# A nanobody against a halobacterial cupin domain-containing protein

The target, a cupin domain-containing protein from Halobacteria: MTSPFVVDANDVEGFTPPHHESTTSRELVNPDRGSDRIVFRISELAPGGRDSWHAHESSEQLLYILDGHATFWVGKPGDDDESSATRHELSPESFVYIPEQAYHRLRVTGDEPLRAIAIWVPPYESFDEWESSDG

The starting nanobody: EVQLVESGGGLVQPGGSLRLSCAASGFTVSSATNAWFRQAPGKEREFVAESYWRGGTRYGASVVGRFTMSRDDSKNTVYLQMNSLRAEDTAVYYCAALKYTANSGLGPYWGQGTLVTVSS

Co-folded model of the target and the binder:
């Protein structure tokens, strides 16, 4: 049984996700805090921060930019060819919807950190990030 | 404390079968994504199989059609049934689990491994 709660994000302990040494994240909701149906994460990525080209097999992802700028690439669901991806420039107030199986990648641009909200529905729990050592 | 303990490894002839077991403690296998990885000597770790906690399974290309994951919730144990074994399947096999924690997000837990040798 999940109980309602209110928390300031700054009171939630931050962590660095695996393979993302330039990132500090706070998960305000996850299966071990509040709900097993969503993940709500606030992340700050240092200038030059990036992730790899990847997709989530069974989760939708929402992204909302609070501060900073990034280049974002996204493919159609099921299309893993990065050369055909659509490029977008993100800035504060940008919103991104990523359906399941849509490959995507992000790179922080400019000299300021990127602060963003990311939501997964349902929670992302695949070993995709651990399938190889090149991560 | 999360612990994963593999067993069932051994020597088997090509074409044979073997079932690996992974006994879990400190969490419930039905509440996590469970996986098998393997590492041959001198090689990088290779994904073998995963079973997502909300359903569904995924297999590595080199084992699809030959290996099957299953679990027994009453024993809190995950299995890997390996059929039609080949010399290339020789490796240390690791059980793994992904589980969210409140202040560290999603993180992997690994077992110590069990050796499978496929040799005539």
């Amino acid at each position: 049984m999940t109980s309602p709660f209110v928390v300031d994000a700054n009171d939630v302990e931050g962590f660095t996700p695996p393979h993302h040494e330039s990132t500090t994240s706070r998960e305000l909701v996850n299966p071990d805090r509040g709900s097993d149906r969503i993940v709500f994460r606030i992340s700050e990525l240092a200038p030059g921060g990036r992730d790899s080209w990847h997709a989530h097999e069974s989760s939708e992802q929402l992204l909302y930019i609070l501060d900073g700028h990034a280049t974002f690439w996204v493919g159609k669901p099921g299309d893993d060819d990065e050369s055909s991806a659509t490029r977008h420039e993100l800035s504060p107030e940008s919103f991104v919807y990523i359906p399941e199986q849509a490959y995507h990648r992000l790179r922080v641009t400019g000299d300021e950190p990127l602060r963003a909200i990311a939501i997964w529905v349902p929670p992302y729990e695949s070993f995709d990030e651990w399938e190889s050592s090149d991560g | 404390e999360v612990q994963l303990v593999e067993s069932g490894g051994g020597l088997v002839q090509p074409g044979g079968s073997l079932r690996l077991s992974c006994a879990a403690s400190g969490f419930t296998v039905s509440s996590a994504t469970n996986a098998w990885f393997r590492q041959a000597p001198g090689k990088e770790r290779e994904f073998v199989a995963e079973s997502y906690w909300r359903g569904g399974t995924r297999y590595g290309a080199s084992v699809v059609g030959r290996f099957t994951m299953s679990r027994d919730d009453s024993k809190n144990t995950v299995y890997l049934q390996m059929n039609s074994l080949r010399a290339e399947d020789t490796a240390v096999y690791y059980c793994a689990a992904l589980k969210y924690t409140a202040n560290s997000g999603l993180g992997p837990y690994w077992g110590q491994g069990t050796l499978v040798t496929v040799s005539s």

We number each chain sequentially, without an antibody scheme. The site spans the target's loop from Asn30 to Arg33, its loop from Pro122 to Ser126, and helical residues including Phe127, Asp128 and Trp130. Every structure and effect here is a model's prediction, plausible but untested by experiment. We compare each candidate with the parent sequence, the best design up to that point.

## Tyr100Phe

Tyr100, in the binder's CDR3, lies against the target's Asn30, Pro31, Val39, Pro123 and Glu125 and hydrogen-bonds to the Tyr124 backbone. With phenylalanine, the candidate underperforms heavily in silico. No reliable pose emerges, suggesting that the missing hydroxyl helped anchor the loop.

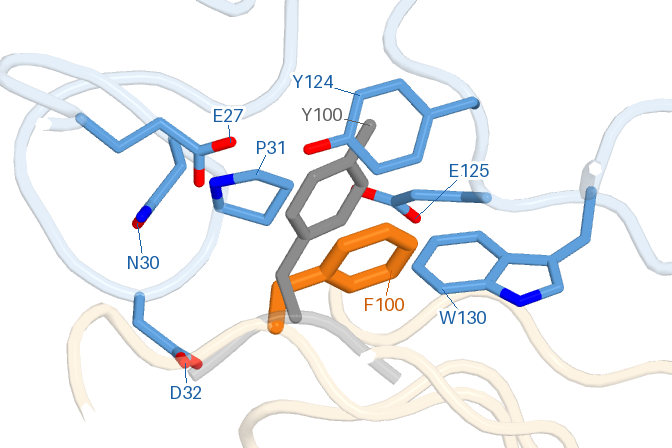
Tyr100Phe near the target's Asn30, Pro31 and Tyr124, with the old side chain gray, the new one orange and target residues blue. Here and below, any dashes link polar atoms that lie close in one sampled model; the description keeps to bonds found in a majority of the models.

## Ala102Gly and Pro108Trp

In CDR3, Ala102 touches the target's Asp32 and Arg33 and bonds to both through its backbone, while Pro108 rests on the target's Trp130. The pair underperforms by a wide margin, and the model cannot place the binder with confidence. Added flexibility or added bulk could be responsible.

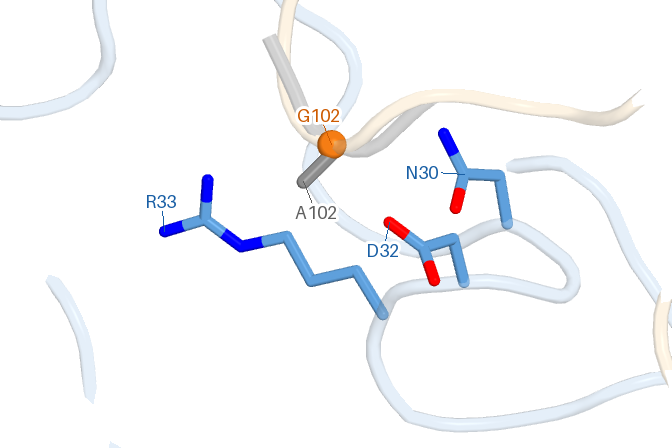
Ala102Gly beside the target's Asn30, Asp32 and Arg33.

## Ser104Arg

Ser104, also in CDR3, only grazes the target's Phe15. Arginine here underperforms severely and leaves the pose uncertain. Perhaps the long, charged side chain does not fit, but there are no contacts to confirm this.

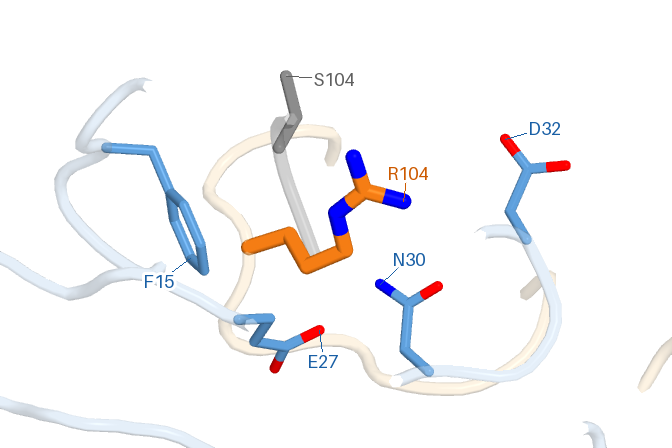
Ser104Arg laid onto the earlier pose, near the target's Phe15, Glu27, Asn30 and Asp32.

## Tyr100Trp

We return to the tyrosine lying between the target's Pro31 and Pro123. Tryptophan outperforms it in silico and joins the parent sequence. The new ring keeps the hydrogen bond to the target's Tyr124 backbone and most of the packing, trading Glu125 for Tyr124. A broader ring that still donates a hydrogen bond probably suits this partly nonpolar pocket.

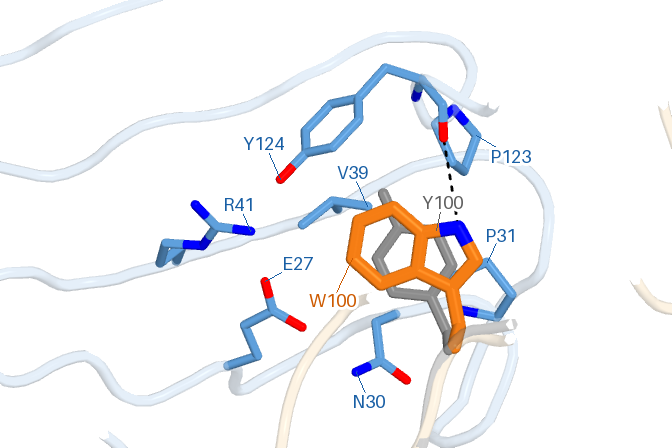
Tyr100Trp among the target's Asn30, Pro31, Val39, Pro123 and Tyr124.

## Ala102Ser

The binder's Ala102 now touches the target's Asp32 and Arg33, with a backbone bond to Asp32. The serine candidate underperforms sharply. It adds hydrogen bonds to Asp32 but loses the packing on both residues, and the binder's Asn103 loses a bond to the target's Glu13. Extra hydrogen bonds apparently do not guarantee a better design.

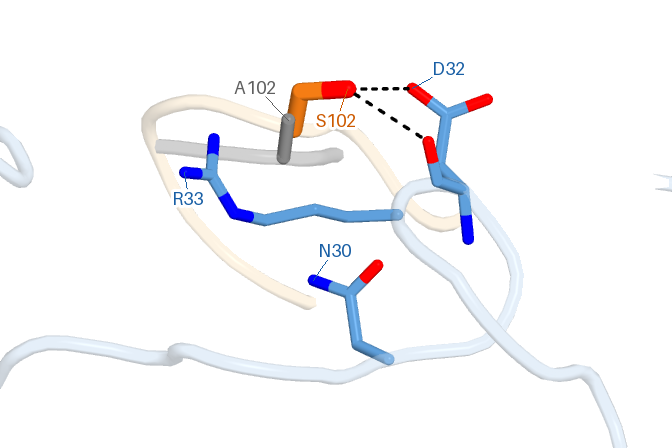
Ala102Ser next to the target's Asp32 and Arg33.

## Pro108Asp

This substitution replaces the CDR3 proline resting on the target's Trp130. The candidate outperforms the parent sequence and takes its place. Aspartate touches the same tryptophan, and the binder's Asn103 loses its bond to the target's Glu13, so the contacts do not explain the gain.

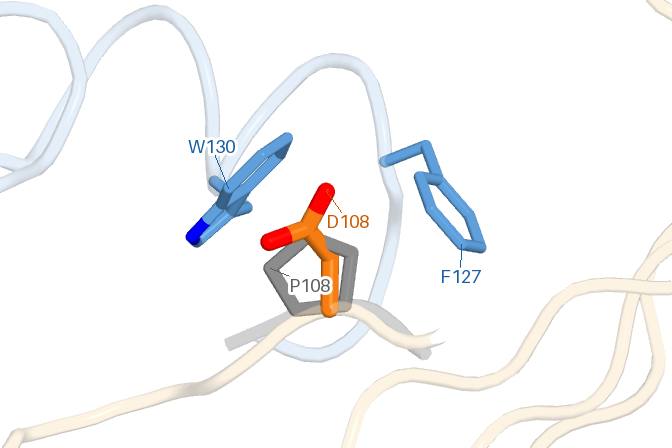
Pro108Asp by the target's Phe127 and Trp130.

## Thr33Asn

Thr33, in CDR1, sits against the target's Glu125 and hydrogen-bonds to its backbone. Asparagine underperforms. It keeps the bond but leans on the target's Tyr124 instead, while the binder's Asn103 loses its bond to the target's Arg33. Threonine's compact, branched shape may hold the interface in better register.

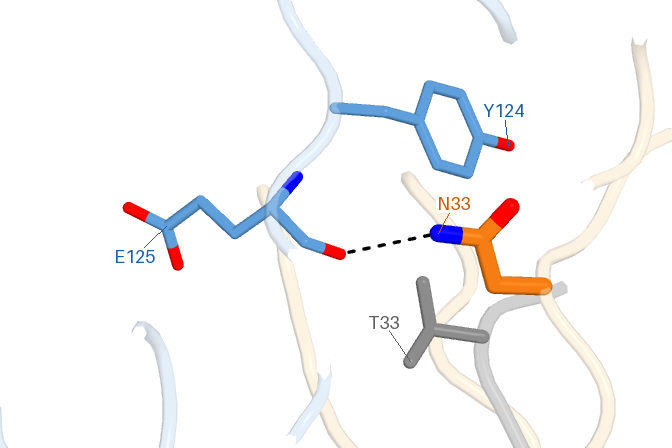
Thr33Asn with the target's Tyr124 and Glu125.

## Trp53Arg and Ser104Asn

Trp53, in CDR2, covers the target's Pro31, Asp36 and Glu125, while Ser104 brushes Phe15. Together the substitutions outperform in silico, and both are carried forward. Arg53 hydrogen-bonds to the target's Asp36 backbone and, through its own backbone, to Glu125; Asn104 remains peripheral. Arginine plausibly suits these acidic surroundings, though neither substitution is tested alone.

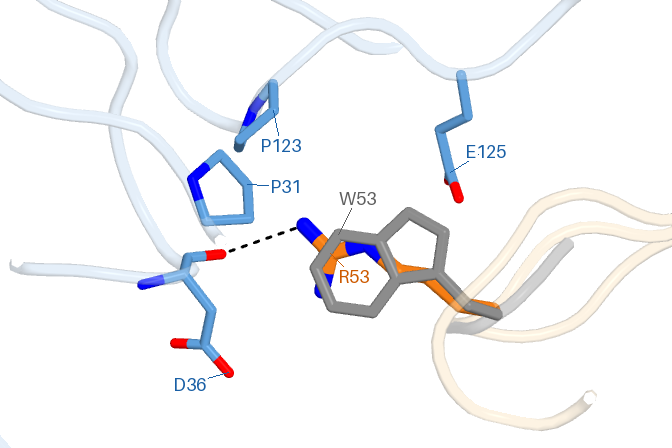
Trp53Arg among the target's Pro31, Asp36, Pro123 and Glu125.

## Tyr52Arg and Asn103Pro

Tyr52, in CDR2, lies on the target's Glu125 and Ser126; Asn103, in CDR3, touches Glu13 and hydrogen-bonds to Arg33. This candidate underperforms. Arg52 gives up that packing for a salt bridge with the target's Glu57, and Pro103 keeps only the Glu13 contact. The binder's Lys99 also loses its salt bridge to the target's Asp32. The new ion pair seems not to repay these losses, though we cannot divide the blame.

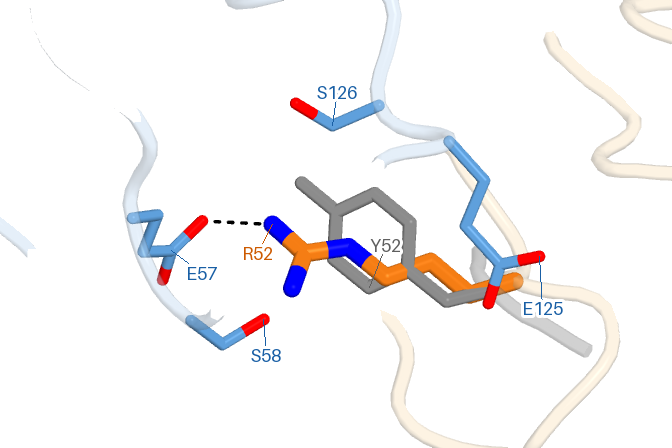
Tyr52Arg near the target's Glu57, Glu125 and Ser126.

## Ala102Lys

The binder's Ala102 again touches the target's Asp32 and Arg33, with backbone bonds to both. Lysine performs on a par with it, so alanine stays. Both bonds and the Arg33 packing survive, suggesting that the main chain does much of the work.

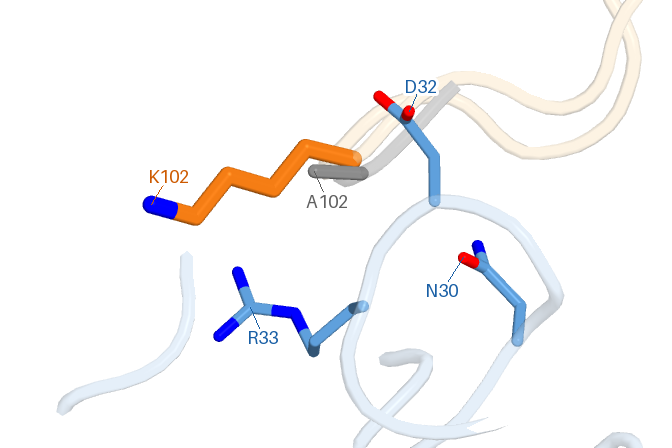
Ala102Lys alongside the target's Asp32 and Arg33.

## Asn103Asp

The binder's Asn103 touches the target's Glu13 and hydrogen-bonds to Arg33. Aspartate makes no appreciable difference and is not kept. The hydrogen bond becomes a salt bridge, whose benefit may be offset by the nearby negative charge of Glu13.

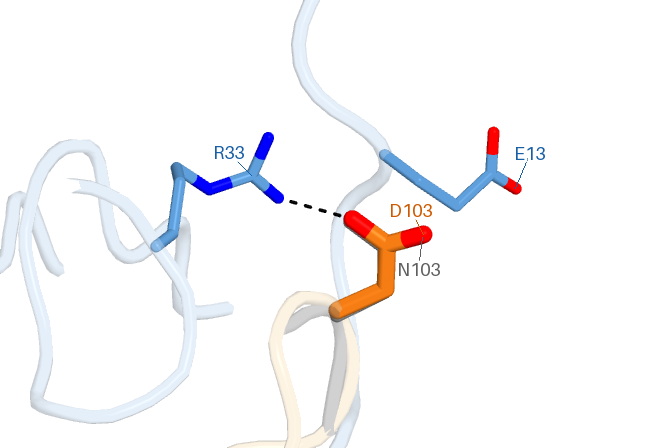
Asn103Asp with the target's Glu13 and Arg33.

## Glu50Ile

Glu50, in CDR2, contacts the target's Ser126 and hydrogen-bonds to the Phe127 backbone. In silico, isoleucine underperforms by a long way. It hardly reaches Phe127, and the binder's Thr33 loses its bond to the target's Glu125 backbone. Glutamate probably satisfies a backbone amide at the start of the helix, which a hydrocarbon cannot do.

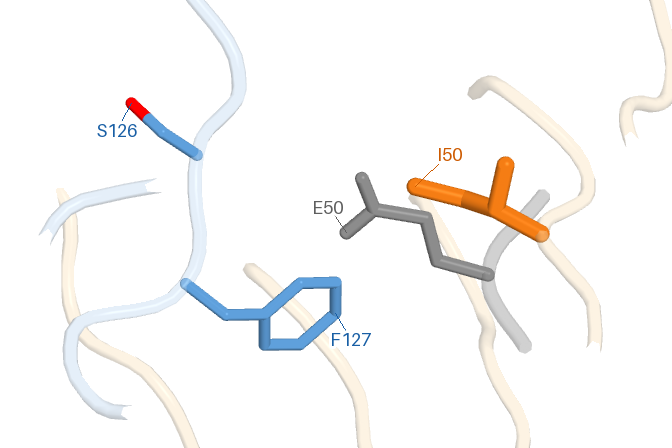
Glu50Ile beside the target's Ser126 and Phe127.

## Trp100His

In the current parent sequence, Trp100 nestles against the target's Glu27, Asn30, Pro31, Val39, Pro123 and Tyr124. The histidine candidate underperforms greatly. It hydrogen-bonds to Glu27 but no longer reaches Val39, Pro123 or Tyr124. Taken with phenylalanine's result, this suggests the pocket needs both a large ring and a polar group.

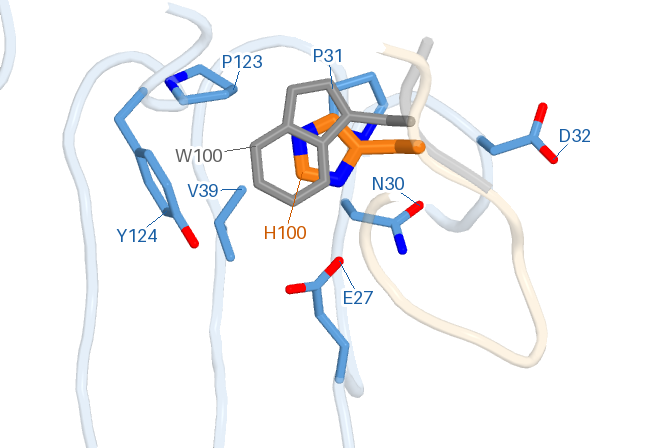
Trp100His among the target's Glu27, Asn30, Pro31, Val39, Pro123 and Tyr124.

## Ala102Thr

Once more we replace the alanine bonded to the target's Asp32 and Arg33. Threonine comes out level, and the parent sequence stands. It bonds to Asp32 through backbone and side chain and still leans on Arg33. Lysine keeps that packing too, whereas serine, tried in an earlier parent sequence, loses it, which may explain their different outcomes.

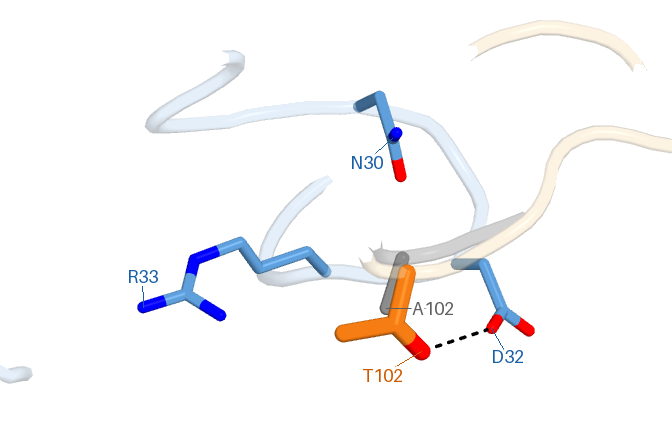
Ala102Thr near the target's Asn30, Asp32 and Arg33.

## Arg58Tyr and Ala102Val

Arg58, in CDR2, forms a salt bridge with the target's Asp128, and Ala102 holds the target's Asp32 and Arg33. The combination underperforms drastically, with no dependable pose. Losing the salt bridge is a plausible cause, but valine may contribute.

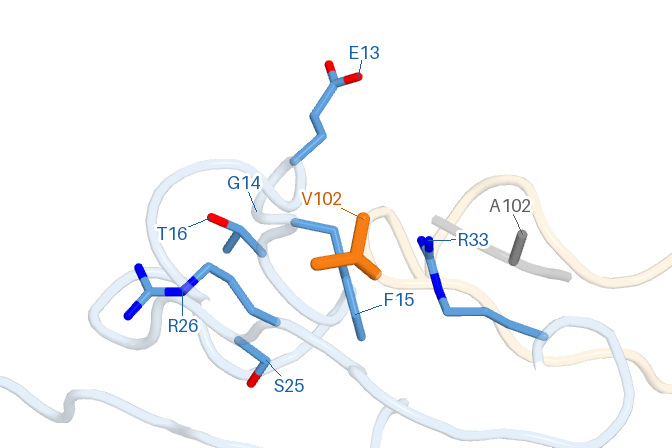
Ala102Val laid onto the earlier pose, with the target's Glu13, Phe15, Arg26 and Arg33.

## Arg58Lys

Here only the arginine paired with the target's Asp128 changes. The candidate roughly matches the parent sequence, and arginine stays. Lysine preserves the salt bridge, so either positive side chain seems to serve.

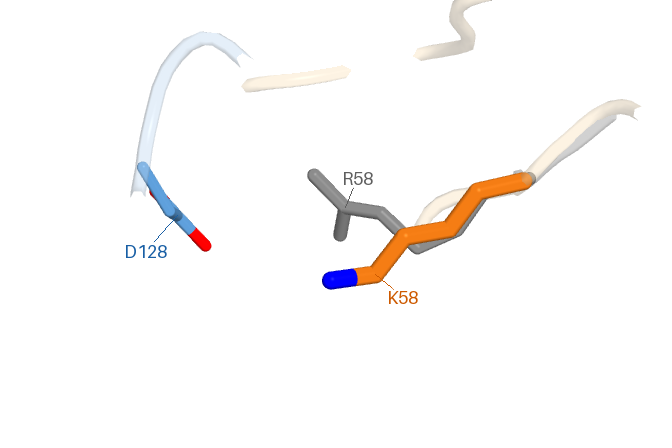
Arg58Lys with the target's Asp128.

## Leu106Tyr

Leu106, in CDR3, touches the target's Tyr124 and Trp130 and bonds to Trp130 through its backbone. With tyrosine, the design underperforms substantially in silico. Only the Trp130 packing remains, and the binder's Asp108 loses contact with that residue. The larger, rigid ring probably displaces the loop.

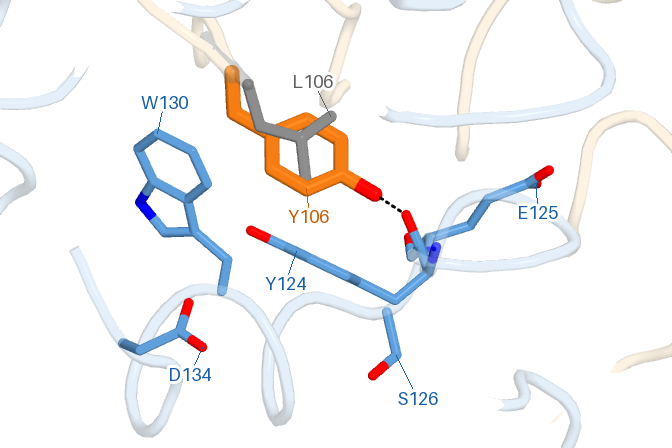
Leu106Tyr near the target's Tyr124 and Trp130.

## What this target wants

The best design carries Trp53Arg, Tyr100Trp, Ser104Asn and Pro108Asp: EVQLVESGGGLVQPGGSLRLSCAASGFTVSSATNAWFRQAPGKEREFVAESYRRGGTRYGASVVGRFTMSRDDSKNTVYLQMNSLRAEDTAVYYCAALKWTANNGLGDYWGQGTLVTVSS

It far outperforms the starting nanobody in silico, although its predicted interface is only moderately confident.

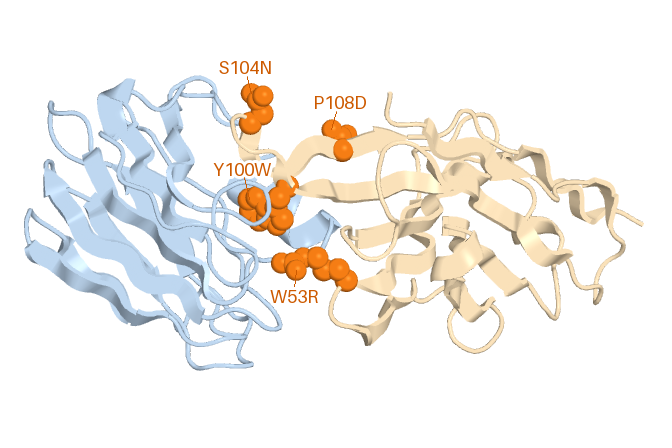
The final complex, with the target pale blue, the binder pale orange and side chains that differ from the start as orange spheres.

The predictions favor a large ring with a hydrogen-bond donor at binder position 100, with tryptophan the best tried, between the target's Pro31 and Pro123. They favor Glu50 against the target's Phe127 backbone, Thr33 against Glu125, a positive residue at 58 facing Asp128, and Leu106 between Tyr124 and Trp130. The binder's Ala35, Phe37, Ala96, Leu98 and Trp110 surround the target's Phe127, though none is varied here.

At binder position 102, alanine, lysine and threonine all keep a backbone bond to the target's Asp32 and packing on Arg33, and 103 accepts asparagine or aspartate. Asp108 is favored for unclear reasons, and Arg53 and Asn104 are supported only as a pair.

The predictions argue against phenylalanine or histidine at 100, isoleucine at 50, asparagine at 33, serine at 102, arginine at 104 and tyrosine at 106. More broadly, they discourage trading established packing for a new polar contact without something else to make up the loss.